Scientist: The target is phosphohistidine phosphatase from Actinomycetes: MKTLVLLRHAKAETENELGDHLRALSAKGRTQAARLGELIRAETEVDTVLVSSALRTKETYRLLSAEEAEWPSGTSMDALYEAGPRELMDILGELPEDKTSVMVVGHEPTMSSLAHLLHDAKDEIAQQIRLGVPTATACVIDVPVAWSELERNSCHVRAVIRPED

The starting nanobody, numbered sequentially rather than by an antibody scheme, is: QVQLQESGGGLVQAGGSLRLSCAASGSTSSILLIGWYRQAPGKEREQVAGIFDDGSTRYADSVKGRFTISRDNDTVYLQMNSLKPEDTAVYYCAALGAVDEDEFGYIPYWGQGTQVTVSS

Backbone model:
Amino acid sequence: MKTLVLLRHAKAETENELGDHLRALSAKGRTQAARLGELIRAETEVDTVLVSSALRTKETYRLLSAEEAEWPSGTSMDALYEAGPRELMDILGELPEDKTSVMVVGHEPTMSSLAHLLHDAKDEIAQQIRLGVPTATACVIDVPVAWSELERNSCHVRAVIRPED
Amino acid sequence: QVQLQESGGGLVQAGGSLRLSCAASGSTSSILLIGWYRQAPGKEREQVAGIFDDGSTRYADSVKGRFTISRDNDTVYLQMNSLKPEDTAVYYCAALGAVDEDEFGYIPYWGQGTQVTVSS
Repeated sequence: MKTLVLLRHAKAETENELGDHLRALSAKGRTQAARLGELIRAETEVDTVLVSSALRTKETYRLLSAEEAEWPSGTSMDALYEAGPRELMDILGELPEDKTSVMVVGHEPTMSSLAHLLHDAKDEIAQQIRLGVPTATACVIDVPVAWSELERNSCHVRAVIRPED
Repeated sequence: QVQLQESGGGLVQAGGSLRLSCAASGSTSSILLIGWYRQAPGKEREQVAGIFDDGSTRYADSVKGRFTISRDNDTVYLQMNSLKPEDTAVYYCAALGAVDEDEFGYIPYWGQGTQVTVSS
């Protein structure tokens, strides 16, 4: 059994003069991000982290990994910045099969869209994620197949985690 | 506060090379990214390359394979190879840093710019 965590970055400021790619986390976003590490570790270990090259996703991972337990170095990937659900599924499909607990820190609509696509039921969790997830929200997904065999309805969203206000 | 000083611009023939430098001073430990932007006459300023505090890099599609950004402590370099006339612009060093250490808000800091002219 593998685990996939799809995490939407924490709340960010509006665009600055350096461009969308460099939008930083807001004060609220930094508080959200700081609490995510403990919440995610309560659900799963993580041995591999893929992070979009955007500042807001990089800051989210830096903050969640700062205080608690050993977190792996995140791999920054420019491909994740504008990836849709299909592109992300292709990226995940190329992972080594000995990576068993993978987190992606990325963007909407892709995080919720992929989580919904992979989910194997039409239940309350499916409704919760169908139209999107808030910032700083992680979908924790049980992956009973090889990474190379990811497809529609092949996985199970076990939990949807968000820091309390 | 962060201060940025560019150097290395100039006139070069097409196909040539230049190396730009950006020396950062002041509150440099709060810098999340240092990068290069350029503005040609009559055009909007565009990002050329950036290097984050974790060492990862990003490039505009128009310069991939020709330009390389690197960092040595508080100095960031842009090695520009196979230069084309369309690379002619004022090149600005820019940094994104905290207003105050570990406090809410990041603001951009800009250098004064250095002219790069590529003749055909």

Colleague: All structures and outcomes here are computed predictions, untested by experiment.

Scientist: The first step changes binder arginine 58 to lysine and proline 108 to leucine. How does predicted affinity compare with the start?

Colleague: It falls short, so the start remains the parent sequence. Arg58 in CDR2 lies against target His21, hydrogen bonds to it, and forms a salt bridge with target Asp78. Pro108 in CDR3 rests on target Glu17 and Leu18. Lysine keeps the charge, yet the variant has no reliable pose, and either substitution could be responsible.

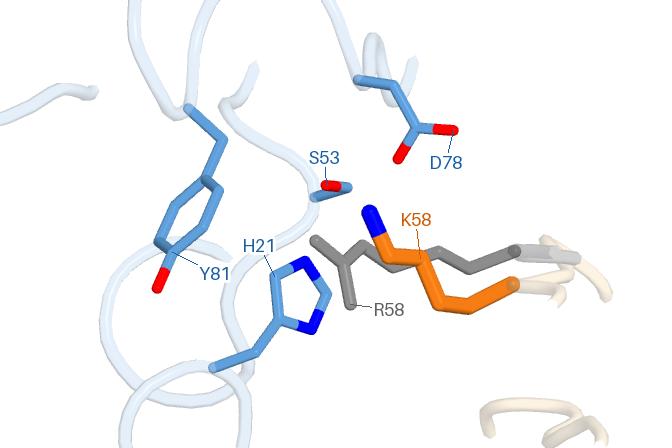
Binder arginine 58 to lysine, old side chain gray and new orange, with target His21, Asp78 and Tyr81 in blue. Throughout, dashed lines are the polar contacts of just the one model drawn; a bond that most other predictions lack is treated as absent in the text.

Scientist: Does binder tyrosine 106 to threonine weaken or strengthen predicted binding?

Colleague: It weakens it. Tyr106 in CDR3 covers target Ala24, and the threonine variant cannot be placed confidently. In this sequence, the smaller side chain may leave that patch poorly covered.

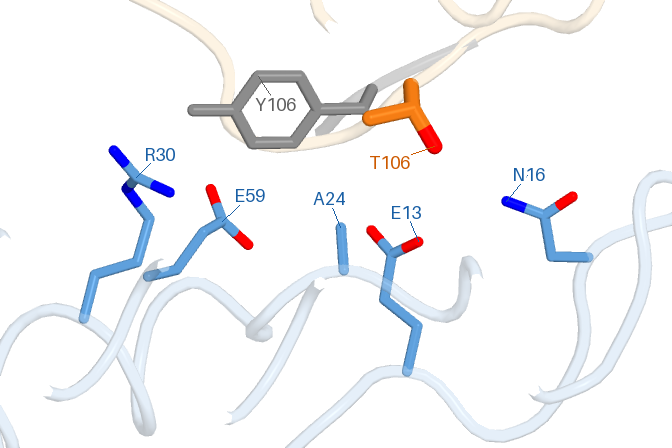
Binder tyrosine 106 to threonine, with target Asn16, Ala24, Arg30 and Glu59.

Scientist: True or false: binder aspartate 53 to methionine with arginine 58 to tyrosine leaves predicted binding about equal?

Colleague: False; it is predicted to be worse. Asp53 has no steady partner here, whereas replacing Arg58 removes the charge facing target Asp78. That could matter, but the pose is uncertain and the two effects cannot be separated.

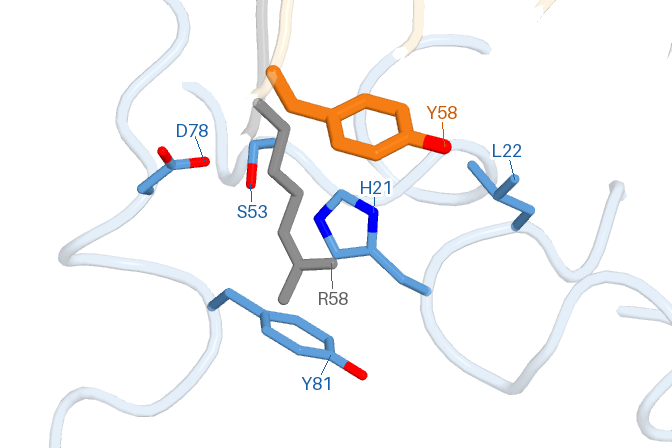
Binder arginine 58 to tyrosine, with target His21, Asp78 and Tyr81.

Scientist: Where does binder phenylalanine 52 to tyrosine stand in modelled binding?

Colleague: Behind the parent sequence. Phe52 in CDR2 nestles against target His21, Leu22 and Leu55. Tyrosine adds only a hydroxyl, yet no convincing complex emerges. Perhaps this largely nonpolar patch buries the hydroxyl without offering a hydrogen bond.

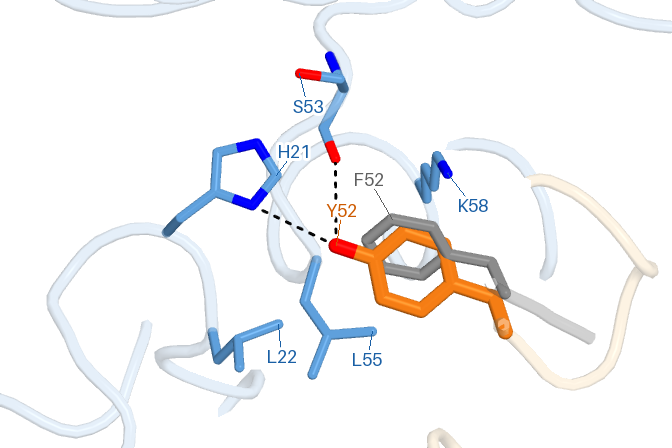
Binder phenylalanine 52 to tyrosine, with target His21, Leu22, Leu55 and Lys58.

Scientist: How does binder leucine 33 to aspartate compare in predicted affinity?

Colleague: It falls below the parent sequence. Leu33 in CDR1 makes a hydrophobic contact with target Leu22, and the variant has no dependable pose. Stripping water from a carboxylate to set it against leucine is probably costly.

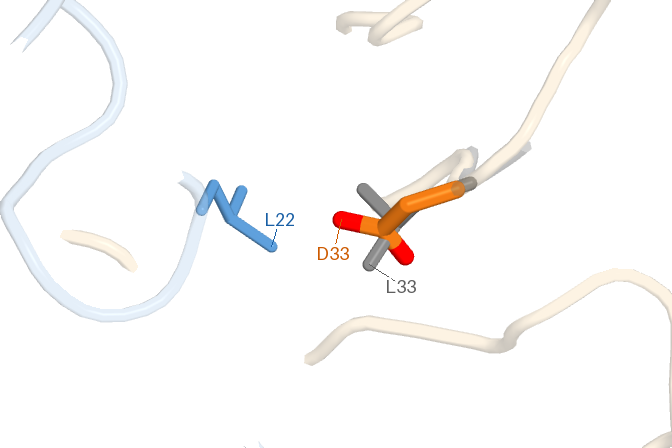
Binder leucine 33 to aspartate, overlaid on the parent pose beside target Leu22.

Scientist: Is binder tyrosine 106 to valine expected to weaken or strengthen binding?

Colleague: To weaken it. The ring over target Ala24 is gone, and placement becomes uncertain. Valine is shaped like threonine but nonpolar, so threonine's polarity alone seems unlikely to explain the earlier result.

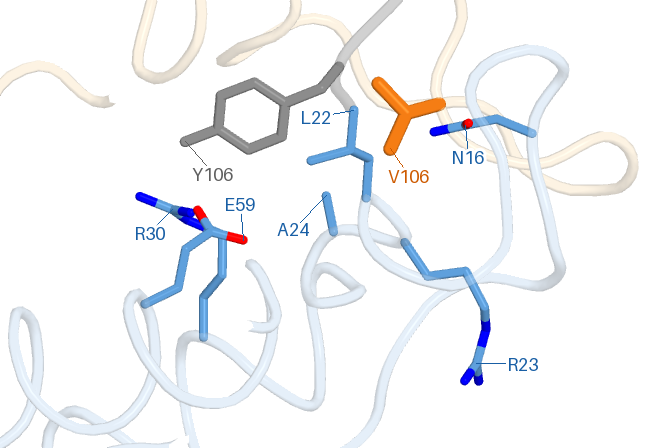
Binder tyrosine 106 to valine, overlaid on the parent pose with target Ala24, Arg30 and Glu59.

Scientist: My claim is that binder arginine 58 to glutamine leaves computed affinity about the same. True or false?

Colleague: False; computed affinity drops, and no clear pose remains. Glutamine could still hydrogen bond to target His21 but cannot form a salt bridge with target Asp78. This single substitution suggests that arginine's charge, reach or flat end group matters.

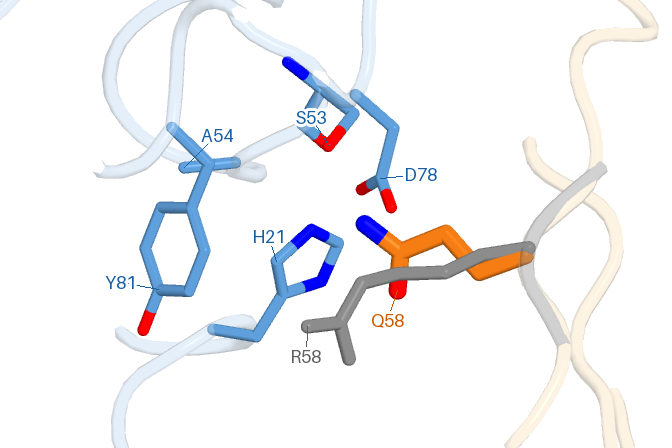
Binder arginine 58 to glutamine, overlaid on the parent pose with target His21, Asp78 and Tyr81.

Scientist: Where does binder glycine 105 to lysine stand in predicted binding?

Colleague: Ahead, and it becomes the parent sequence. Neither residue touches the target steadily at this CDR3 position, so contacts do not explain the gain.

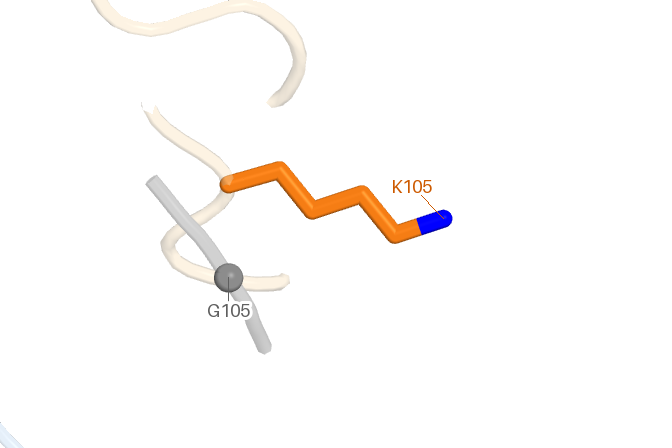
Binder glycine 105 to lysine, with no target residue near enough to draw.

Scientist: How does binder leucine 33 to threonine with leucine 96 to phenylalanine compare with that parent sequence?

Colleague: Its predicted affinity falls far short. Leu33 meets target Leu22, and Leu96 in CDR3 meets target Leu18; the variant has no credible pose. Threonine offers less hydrophobic surface and phenylalanine may crowd its site, but neither effect is isolated.

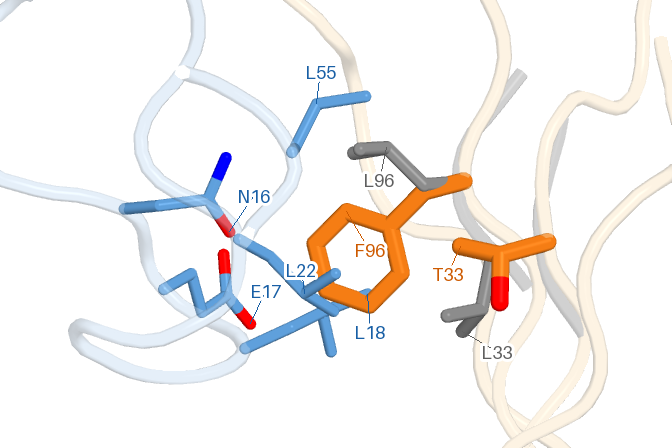
Binder leucine 33 to threonine and leucine 96 to phenylalanine, overlaid on the parent pose with target Leu18, Leu22 and Leu55.

Scientist: Do binder phenylalanine 52 to isoleucine and aspartate 54 to glutamate weaken or strengthen modelled binding?

Colleague: They weaken it greatly, leaving the placement unresolved. In the parent sequence, Phe52 touches target His21, Leu22, Leu55 and Lys58, while Asp54 forms a salt bridge with that lysine. Hydrophobicity and charge are both conserved, so shape or length probably matters at one or both positions.

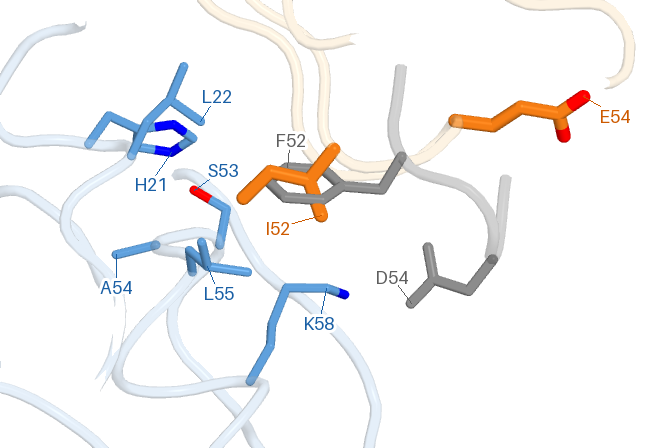
Binder phenylalanine 52 to isoleucine and aspartate 54 to glutamate, with target His21, Leu22, Leu55 and Lys58.

Scientist: True or false: binder leucine 33 to phenylalanine with alanine 98 to arginine leaves predicted binding about level?

Colleague: False; it is predicted to be far better, and both carry forward. Phe33 keeps the contact with target Leu22, which binder Leu96 now also reaches, although binder Arg58 loses its hydrogen bond to target His21. Neither alanine nor arginine at 98 has a steady partner. Fuller packing around Leu22 is a plausible reason, but the credit belongs to the pair.

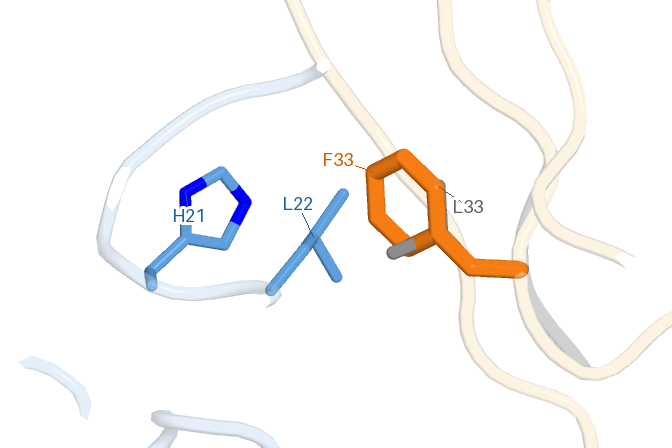
Binder leucine 33 to phenylalanine, with target His21 and Leu22.

Scientist: Where does binder leucine 96 to valine stand in computed affinity?

Colleague: Behind the new parent sequence. Valine still touches target Leu18 and Leu22, though perhaps less snugly, being shorter. Elsewhere, binder Tyr106 gains a hydrogen bond to target Arg30, but binder Arg98 brings a like charge near that arginine, and binder Arg58 loses contact with target Tyr81.

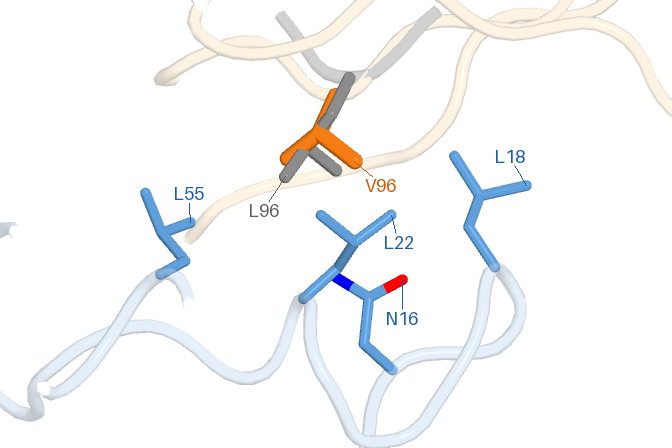
Binder leucine 96 to valine, with target Leu18, Leu22 and Leu55.

Scientist: How does binder serine 56 to tryptophan compare in predicted affinity?

Colleague: It trails the parent sequence. Ser56 in CDR2 hydrogen bonds to target Lys58, whereas tryptophan leans on target Ser76 instead. The new packing apparently fails to repay the lost polar bond.

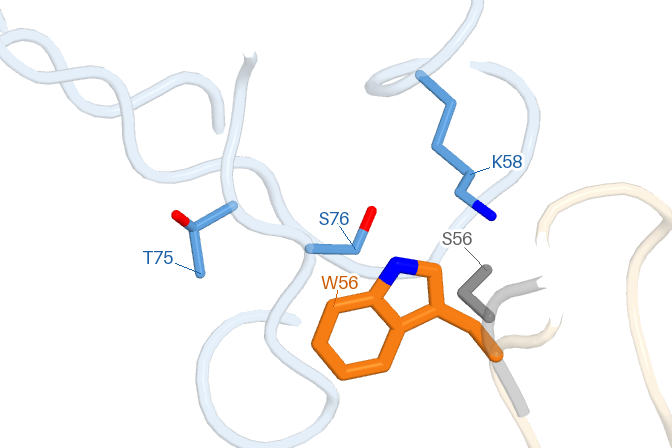
Binder serine 56 to tryptophan, with target Lys58, Thr75 and Ser76.

Scientist: Do binder phenylalanine 33 to leucine and tyrosine 106 to glycine weaken or strengthen predicted binding?

Colleague: They weaken it sharply, with no trustworthy pose. The first shrinks the side chain facing target Leu22. The second removes a tyrosine that now both covers target Ala24 and hydrogen bonds to target Glu59, and glycine may loosen the loop. Either could contribute.

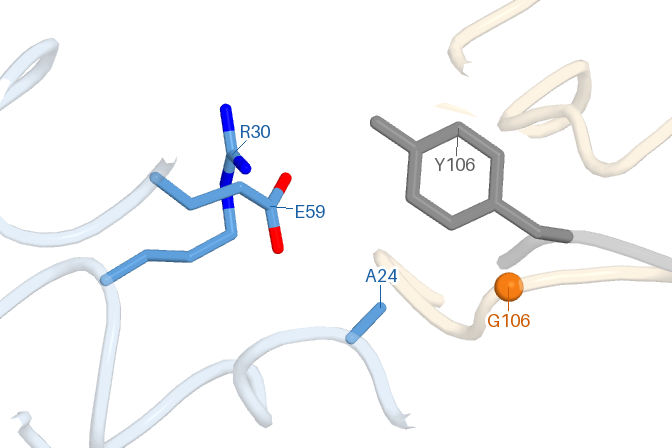
Binder tyrosine 106 to glycine, with target Ala24, Arg30 and Glu59.

Scientist: I claim binder leucine 96 to glutamate leaves modelled binding about equal. True or false?

Colleague: False; modelled binding is far worse. Leu96 sits against target Leu18 and Leu22, and the glutamate variant cannot be positioned reliably. As with aspartate at binder position 33, burying a charge among leucines is the likely penalty.

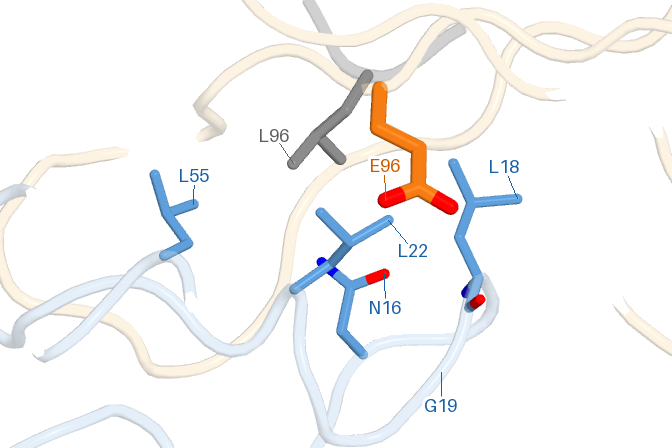
Binder leucine 96 to glutamate, overlaid on the parent pose with target Leu18, Leu22 and Leu55.

Scientist: Where does binder phenylalanine 104 to glycine with tyrosine 106 to threonine stand in predicted binding?

Colleague: Ahead, making it the parent sequence. Before the change, Phe104 lies on target Arg30, and Tyr106 engages target Ala24 and Glu59. Afterward, Gly104 only grazes target Ala24, Leu25 and Arg30, and Thr106 brushes target Asn16 and Ala24. However, binder Arg98 gains a salt bridge with Glu59, and binder Glu101 a backbone hydrogen bond to Arg30.

There are apparent costs: Arg98 nears the like charge of Arg30, and binder Leu32, Arg58 and Leu96 lose packing against target Leu55, Asp78 and Leu22, respectively. Removing the rings may let CDR3 settle into better polar contacts. Thr106 alone is unfavorable in the starting sequence, so its effect may depend on Gly104, Arg98 or other changes.

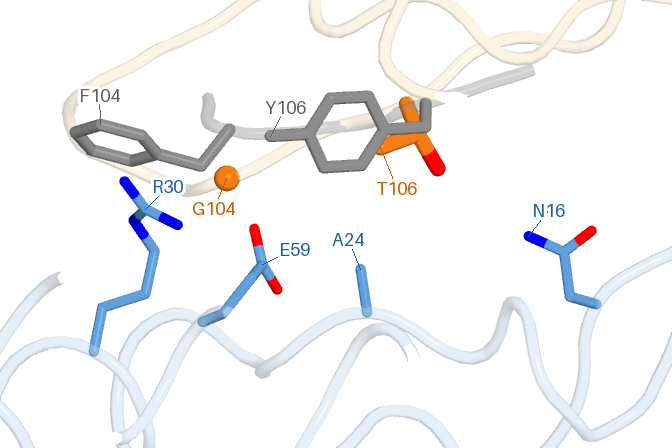
Binder phenylalanine 104 to glycine and tyrosine 106 to threonine, with target Asn16, Ala24, Arg30 and Glu59.

Scientist: How does binder leucine 96 to phenylalanine with glycine 104 to arginine compare in computed affinity?

Colleague: It falls far below the parent sequence. Phe96 reaches target Asn16, Leu22 and Leu55 as well as leucine's partner, Leu18, so broader contact is no guarantee. Arg104 loses glycine's light contacts, and binder Glu101 loses its backbone bond to target Arg30. Added bulk at either position may disturb CDR3.

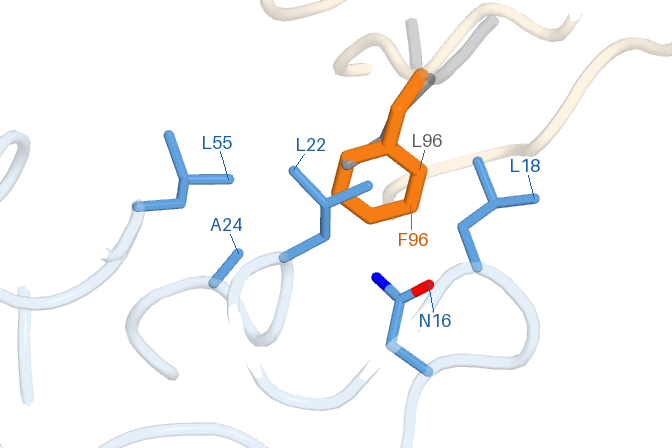
Binder leucine 96 to phenylalanine, with target Asn16, Leu18, Leu22 and Leu55.

Scientist: Do binder aspartate 53 to serine and arginine 58 to tyrosine weaken or strengthen predicted binding?

Colleague: They weaken it greatly. Asp53 by now forms a salt bridge with target Arg62, while serine finds no steady partner. Arg58 rests on target His21 and Tyr81 and pairs with Asp78, whereas tyrosine only skims His21 and Asp78. The pose shifts, breaking the hydrogen bonds of binder Gln47 to target His21 and binder Glu101 to target Arg30. The lost charge pairs probably help orient the binder.

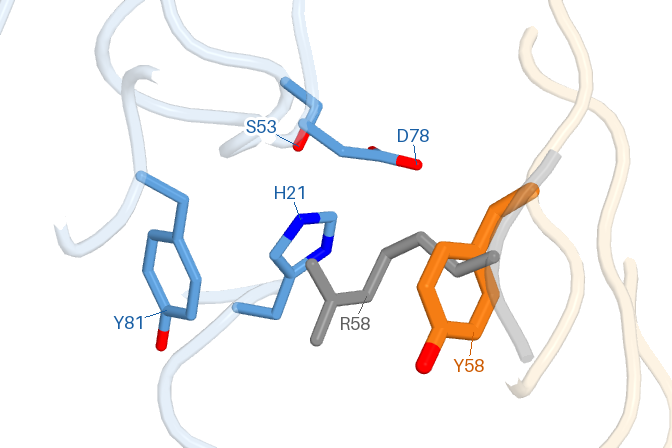
Binder arginine 58 to tyrosine, with target His21, Ser53, Asp78 and Tyr81.

Scientist: Which design is best overall?

Colleague: The one carrying leucine 33 to phenylalanine, alanine 98 to arginine, phenylalanine 104 to glycine, glycine 105 to lysine and tyrosine 106 to threonine. It has a confidently modelled interface and is predicted to bind far better than the start: QVQLQESGGGLVQAGGSLRLSCAASGSTSSILFIGWYRQAPGKEREQVAGIFDDGSTRYADSVKGRFTISRDNDTVYLQMNSLKPEDTAVYYCAALGRVDEDEGKTIPYWGQGTQVTVSS

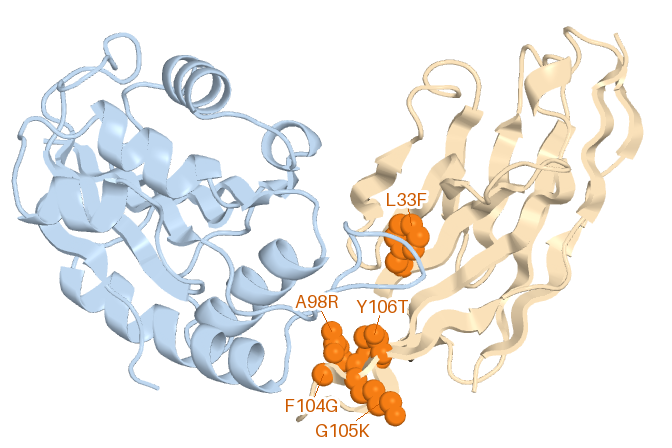
The final complex, target pale blue and binder pale orange, with side chains that differ from the start as orange spheres.

Scientist: What does this target want from a binder?

Colleague: The predictions favor well-fitted hydrophobic side chains against target Leu18 and Leu22: binder Phe33, Phe52 and Leu96. Binder Tyr37, Pro108 and Trp110 also cover Leu18, though none is varied alone. Around that core they favor polar partners: binder Arg58 for target Asp78, binder Asp54 and Ser56 for target Lys58, binder Asp53 for target Arg62, and binder Arg98 for target Glu59. In CDR3, Lys105 helps without a steady contact, and small residues at 104 and 106 are favored as a pair in a sequence that already has Arg98.

On the binder, the predictions argue against acidic residues at 33 or 96, tyrosine at 52, resizing Leu96, tryptophan at 56, replacing Arg58, and shrinking Tyr106 while Phe104 remains.